# Side-chain substitutions in a minibinder against ribonuclease VapC

The target was the bacterial ribonuclease VapC.

Target sequence: MNVVDSSGWIEFFRAGPNGPIFKAVIDDRHRLLVPTLSLFEVCRVLSRKVPDAVVARCLDVMRLGRVVDLTDARAVAAAHVAREHNLAMADAVMLSIAREFNATLWTQDADYAGLAGVRYFPKPSPG

Starting binder sequence: MSEKENKDIAVDFLVKKTPDDKEFGKKLKEARDDKDKLKKIVEDYFEKNPSIDVLRYIIFFFSLL

Predicted structure:
Amino acid sequence: MNVVDSSGWIEFFRAGPNGPIFKAVIDDRHRLLVPTLSLFEVCRVLSRKVPDAVVARCLDVMRLGRVVDLTDARAVAAAHVAREHNLAMADAVMLSIAREFNATLWTQDADYAGLAGVRYFPKPSPG
Amino acid sequence: MSEKENKDIAVDFLVKKTPDDKEFGKKLKEARDDKDKLKKIVEDYFEKNPSIDVLRYIIFFFSLL
């Protein structure tokens, strides 16, 4: 099972340098978990410049994976993860859900670097 | 980069990625100096061609506008 955080989704959609890494994970849809908070974050980031109809299609692509709701139990579990690793709310939600399903978390966010069960890919430098 | 340079890069990218649709490429080139016309042309194209590859091409396009 795999979770891609919002940084990985945005890299995939914008066809960035690490896009092929995240594309391989996203294409394995039977193993793809999609936390509802990732839908929120991708929608918010893309909506700054991308028309709503196009953003809506991006969200439909994400929904081809297994959508995972932030339930009451999951919210409490994420709070424990946030305290354990000193993570911001969104980061802790992603990691907590990945742990619940024994999934790998795929990310470009350095806040996860070195954590168990995380595959971290730093953004390439321009040039 | 200037707004004009970004629009030129965005138009040239889409033309390169859609070689089989010469009419679309022509519309983009004719409208390259008009941001609002470009947006409408690209939105209409996506409505008719809603593939994942086209989706990613037009996200790149809008990111430069």
């Amino acid at each position: 099972m795999n979770v891609v955080d919002s940084s990985g989704w945005i890299e995939f959609f914008r066809a960035g340098p690490n896009g092929p890494i995240f594309k391989a994970v996203i294409d394995d849809r039977h193993r793809l978990l999609v936390p509802t908070l990732s839908l929120f974050e991708v929608c918010r980031v893309l909506s700054r410049k991308v028309p709503d109809a196009v953003v809506a299609r991006c969200l439909d692509v994400m929904r081809l994976g297994r959508v995972v709701d932030l339930t009451d139990a999951r919210a409490v579990a994420a709070a424990h993860v946030a305290r354990e690793h000193n993570l911001a709310m969104a980061d802790a939600v992603m990691l907590s859900i990945a742990r619940e399903f024994n999934a790998t978390l795929w990310t470009q966010d350095a806040d996860y670097a070195g954590l168990a069960g995380v595959r971290y890919f730093p953004k390439p430098s321009p040039g | 980069m200037s707004e004009k340079e970004n629009k030129d890069i965005a138009v040239d990218f889409l033309v390169k990625k859609t070689p089989d649709d010469k009419e679309f490429g022509k519309k983009l080139k004719e409208a390259r100096d008009d941001k609002d016309k470009l947006k409408k042309i690209v939105e209409d194209y996506f409505e008719k061609n809603p593939s994942i590859d086209v989706l990613r091409y037009i996200i790149f396009f809008f990111s430069l506008l």

All structures and binding outcomes described here were predicted by computation, and none was measured in an assay.

## Helix 4 and the surface around target Phe13 and Arg14

The first mutant carried glutamine in place of Phe60, in helix 4 of the binder, and its predicted binding ranked above that of the starting design. Both side chains only grazed target Arg14, and binder Leu55 lost its contact with target Phe13, so the contacts did not explain the gain. A polar amide may have suited the neighbourhood of a charged arginine better than a phenyl ring. This mutant became the template, the best design so far, on which further substitutions were made.

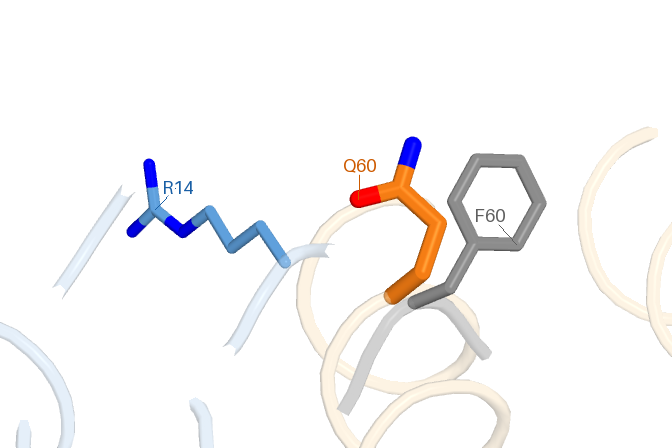
Glutamine (orange) in place of binder Phe60 (gray), with target Arg14 in blue. Here and below, any dashes link polar atoms that lie close in one sampled model; the discussion ignores those that don't recur across predictions.

With methionine in place of Ile59 and glutamate in place of Ser63, predicted binding weakened sharply, and the template was retained. Ile59 had rested against target Phe13, Arg14, Val50 and Cys58, whereas methionine met Leu46 and Val50. Glutamate formed a salt bridge with target Arg14, but the backbone hydrogen bond from position 63 to target Lys49 disappeared. Neither the salt bridge nor renewed contact between binder Leu55 and target Phe13 appeared to compensate, although the loss could not be assigned to either substitution alone.

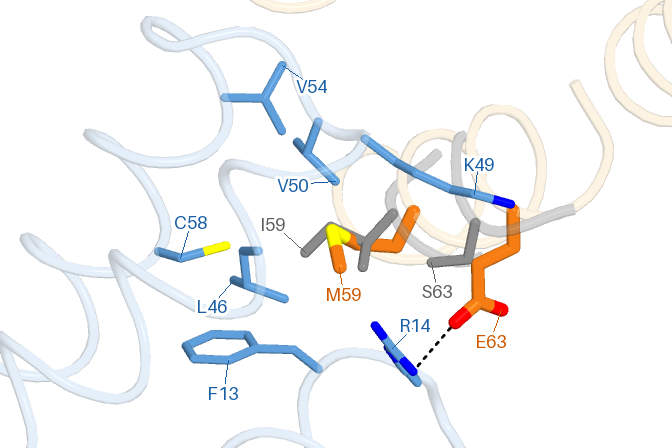
Methionine and glutamate in place of binder Ile59 and Ser63, with target residues including Phe13, Arg14, Lys49 and Val50.

As for leucine in place of Ile59 alone, predicted binding went down steeply, and isoleucine was kept. Leucine still reached target Phe13, Val50 and Cys58 but not Arg14, and binder Arg56 lost contact with target Ala15. Because the two isomers share their size and hydrophobic character, shape was the likely cause, with the site preferring a branch at the β-carbon.

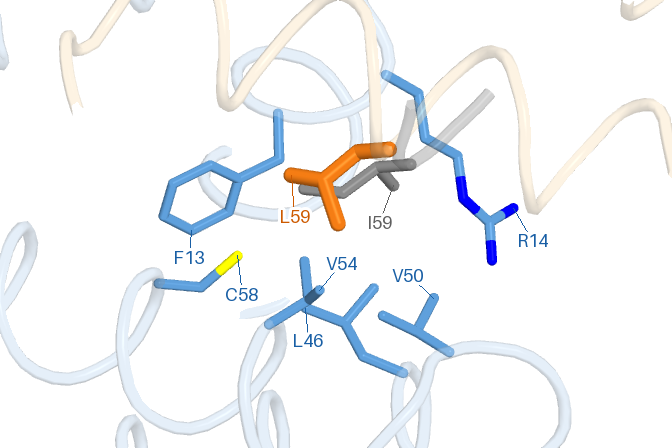
Leucine in place of binder Ile59, among target Phe13, Arg14, Leu46, Val50, Val54 and Cys58.

## The two ends of helix 4

Modelling placed the mutant with tryptophan in place of Ile52 far below the template, and it was discarded. At the start of helix 4, isoleucine had only brushed target Phe12, while the indole lay against target Ile26, Asp27, Val61 and Leu64. Binder Tyr57 also replaced Arg56 as the partner of target Ala15. The bulky ring may therefore have won its new contacts by disturbing how the rest of the helix sat.

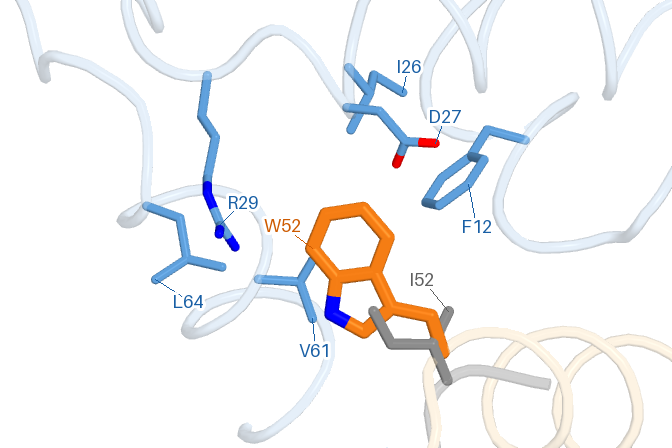
Tryptophan in place of binder Ile52, with target Phe12, Ile26, Asp27, Arg29, Val61 and Leu64.

With valine in place of Ile52 and proline in place of Ser63, binding was predicted to weaken greatly, and neither was adopted. Valine made only glancing contact with target Phe12 and Val61, and binder Leu55 regained target Phe13. Proline stayed near target Lys49 but lacked the backbone hydrogen bond to it. Since proline tends to distort helices, it was the more plausible cause, though it was not tested separately.

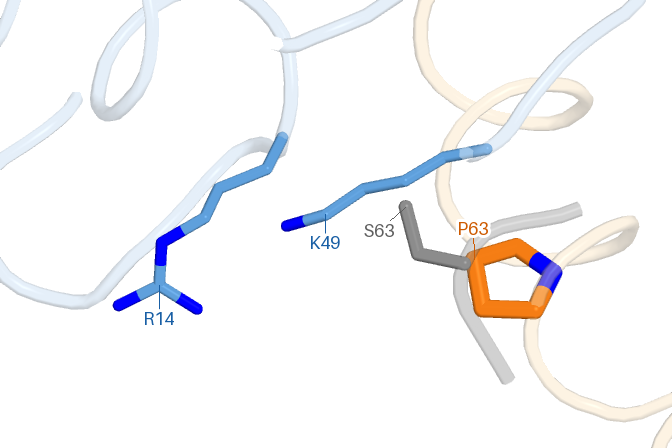
Proline in place of binder Ser63, with target Arg14 and Lys49.

In the case of leucine in place of Phe62, computed binding went down, leaving the template unchanged. Near the end of helix 4, the phenyl ring had covered both Val50 and Pro51 in a target loop. Leucine reached only Val50, and binder Ile58 also parted from target Val54. The smaller side chain seemed unable to replace the broad aromatic face, a type of surface that stacks well against proline.

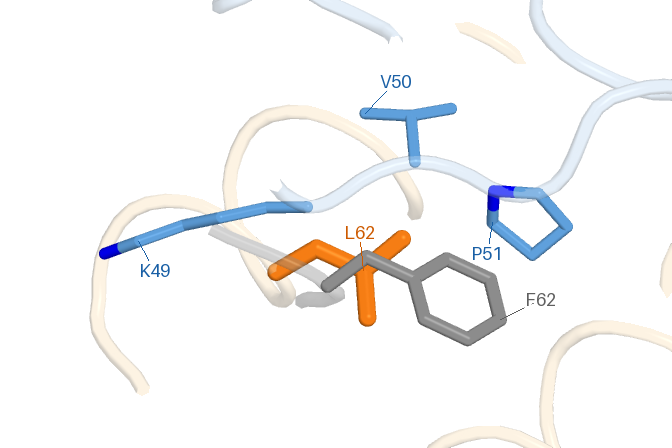
Leucine in place of binder Phe62, beside target Lys49, Val50 and Pro51.

## The flanking helices

Assessed against the target, tyrosine in place of Phe46 came out about level with the template in predicted binding and was not carried forward. From helix 3, either ring lay against target Arg57. The added hydroxyl found no new partner, which was consistent with the neutral result.

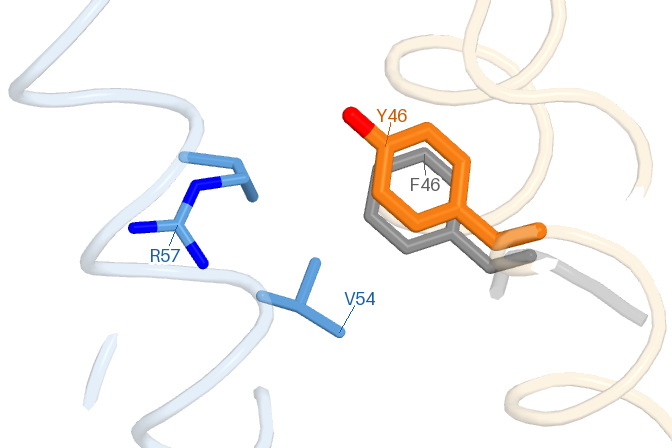
Tyrosine in place of binder Phe46, with target Val54 and Arg57.

With tyrosine in place of the binder's own Phe13, in helix 1, predicted binding improved, and this mutant became the template. Phenylalanine had made no persistent contact with the target, whereas tyrosine just reached target Arg14. So faint a contact offered only a partial explanation, but as at position 60, a more polar group may have been a better neighbour for the arginine.

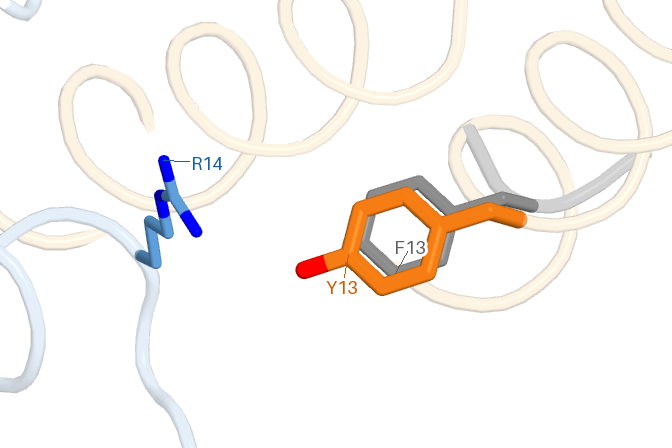
Tyrosine in place of binder Phe13, with target Arg14.

## The binding face of helix 4

For proline in place of Phe62, expected binding fell drastically, and the mutant was set aside. Phenylalanine had lain over target Val50 and Pro51, but the mutant could not be positioned reliably on the target, so its contacts were unknown. Proline probably both removed the aromatic surface and disrupted the end of the helix.

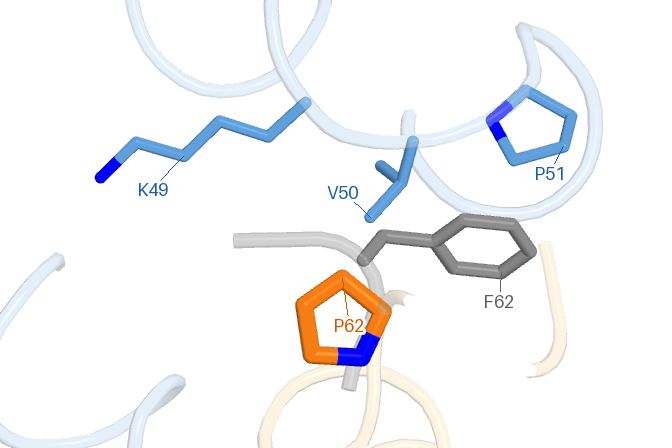
Proline in place of binder Phe62, with target Lys49, Val50 and Pro51.

The prediction for phenylalanine in place of Gln60, a return to the starting residue, put the mutant far below the template, so glutamine stayed. In this template Gln60 sat against target Arg14, which phenylalanine scarcely reached. Neighbouring binder Ile59 also lost a contact with target Leu46. The reversal supported the inference that a flexible polar side chain suited this position better than an aromatic ring.

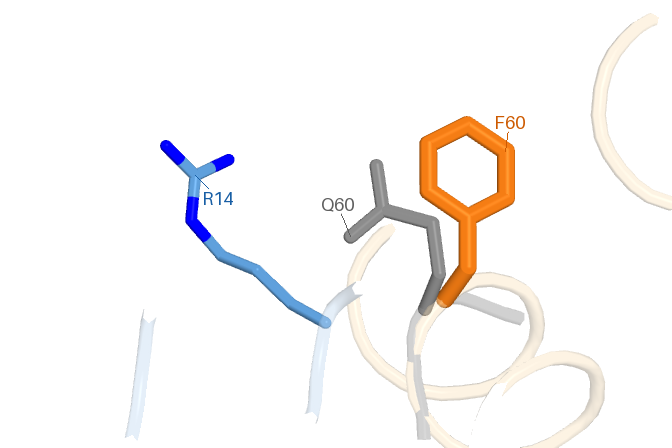
Phenylalanine in place of binder Gln60, with target Arg14.

With glutamine in place of Leu55, modelled binding weakened severely, and leucine was retained. Leu55 had nestled against Arg57 and Cys58 on a target helix, while the mutant gave no dependable bound arrangement for comparison. The cost of burying an amide where a hydrocarbon had fitted was a reasonable explanation. The residue favored at position 60 was thus poorly tolerated elsewhere on the same helix.

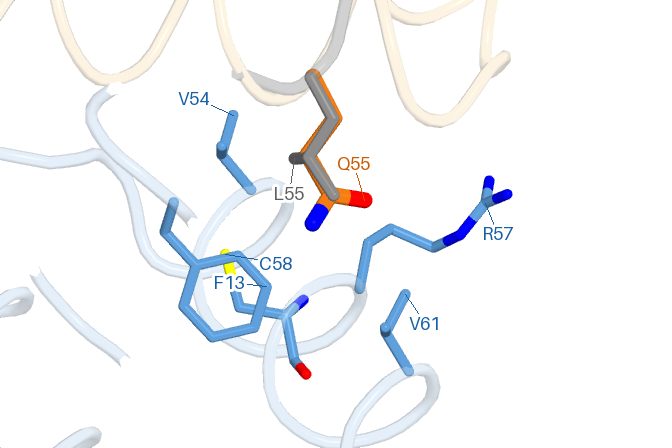
Glutamine in place of binder Leu55, among target Phe13, Val54, Arg57, Cys58 and Val61.

As for valine in place of Ile59, predicted binding went up, and the mutant became the template. Valine kept target Phe13, Arg14 and Val50 but gave up Leu46 and Cys58. Elsewhere, binder Ser63 gained a hydrogen bond to target Arg14, and binder Ile52 lost contact with target Phe12. Unlike leucine and methionine, valine preserved the β-branch of isoleucine, and its smaller size may have let the helix settle more favorably.

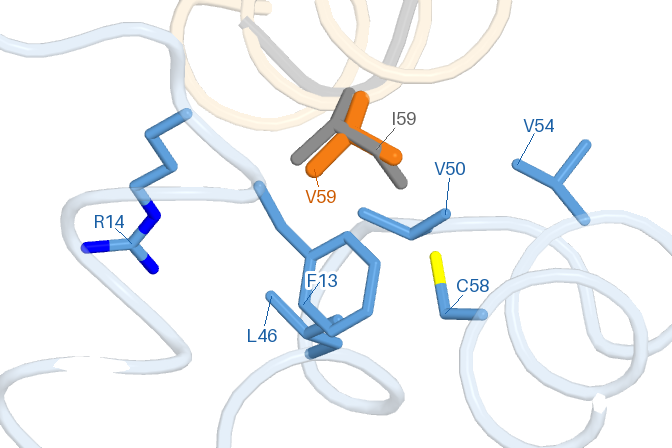
Valine in place of binder Ile59, among target Phe13, Arg14, Leu46, Val50, Val54 and Cys58.

Computation ranked aspartate in place of Phe62 below the template, and the substitution was rejected. Aspartate still contacted target Val50 and Pro51, but binder Val59 lost its hold on Val50. A carboxylate is costly to strip of water and gains little from nonpolar neighbours, which probably explained why keeping the same partners was not enough.

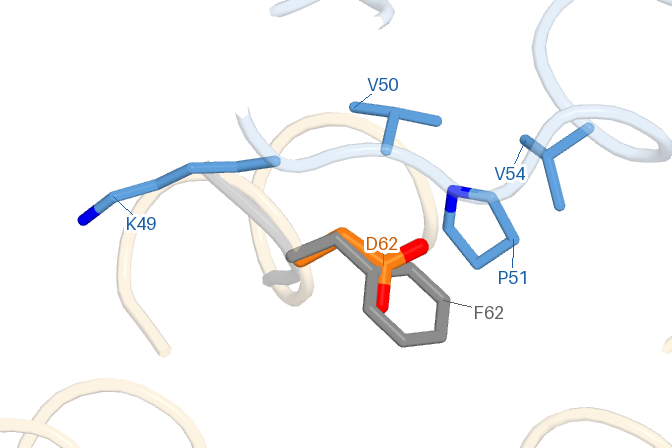
Aspartate in place of binder Phe62, with target Lys49, Val50, Pro51 and Val54.

## The surface from target Lys49 to Val54

With threonine in place of Ser51 and valine in place of Leu64, predicted binding held roughly steady, and the template stood. Neither serine nor threonine, in the loop before helix 4, engaged the target consistently. At the far end of that helix, valine skimmed target Lys49, where leucine had made no lasting contact. Both positions appeared peripheral enough to accept conservative changes.

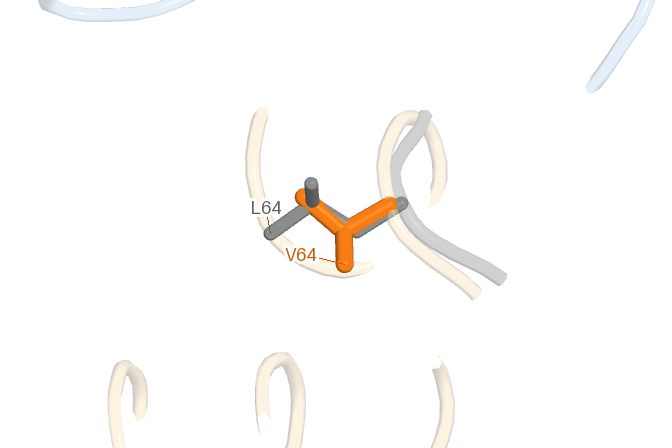
Valine in place of binder Leu64, with no target residue near enough to be shown.

In the case of histidine in place of Phe46 together with leucine in place of Ser63, predicted binding rose, and both entered the template. Histidine lay against target Val54, whereas phenylalanine had met Arg57. Leucine gave up the hydrogen bond from serine to target Arg14, kept the backbone hydrogen bond to target Lys49, and covered target Val50, which binder Val59 no longer touched. Nonpolar contact from leucine may have outweighed the lost polar bond, but the contributions of the two substitutions could not be separated.

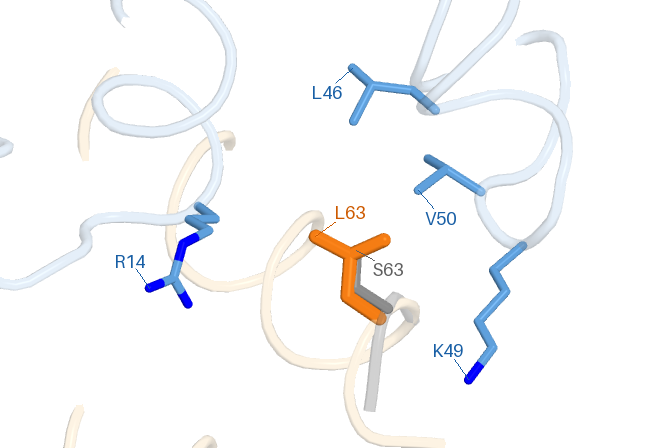
Leucine in place of binder Ser63, with target Arg14, Leu46, Lys49 and Val50.

Modelling put the mutant with lysine in place of Asn6 and valine in place of Ile58 about level with the template, and neither change was kept. Position 6, in helix 1, had no stable target contact with either residue. Valine met target Val54 just as isoleucine had, suggesting that this contact could accommodate a slightly smaller hydrophobic side chain.

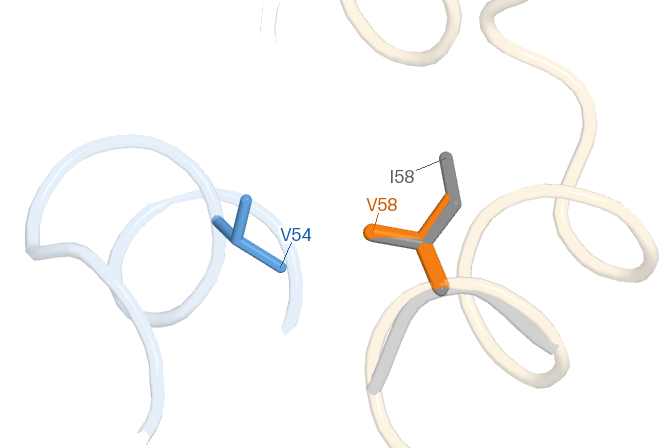
Valine in place of binder Ile58, with target Val54.

## The interface as a whole

The best design overall carried Tyr13, His46, Val59, Gln60 and Leu63. Its predicted binding was far better than that of the starting design, and its interface was modelled with confidence.

Final binder sequence: MSEKENKDIAVDYLVKKTPDDKEFGKKLKEARDDKDKLKKIVEDYHEKNPSIDVLRYIVQFFLLL

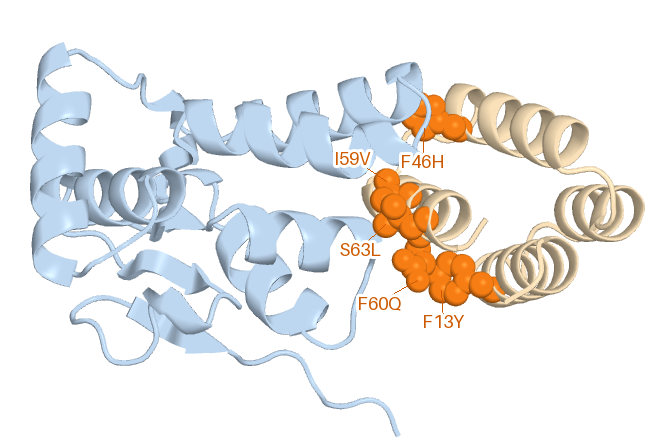
The final complex, with the target in pale blue, the binder in pale orange and the side chains that differ from the start as orange spheres.

The predictions favored an interface carried by helix 4, with closely fitted hydrophobic side chains. These were leucine at position 55 against target Arg57 and Cys58, a small β-branched residue at 59 against target Phe13, and phenylalanine at 62 over target Val50 and Pro51. Either isoleucine or valine served at 58 against target Val54. Binder Arg56 hydrogen-bonded to the backbone of target Phe12, while binder Glu43 and Pro50 met target Pro51 and Arg57 respectively, but these binder positions were never varied.

Near target Arg14, the predictions preferred glutamine at binder position 60 and tyrosine at 13 to phenylalanine. Leucine at 63 and histidine at 46 were favored as a pair, with the backbone hydrogen bond to target Lys49 intact; both double mutants that lost this bond fared much worse. The predictions argued against tryptophan at 52, glutamine at 55, leucine at 59, and leucine, aspartate or proline at 62. Across these mutants, they appeared to reward matching shape and polarity more than additional contact.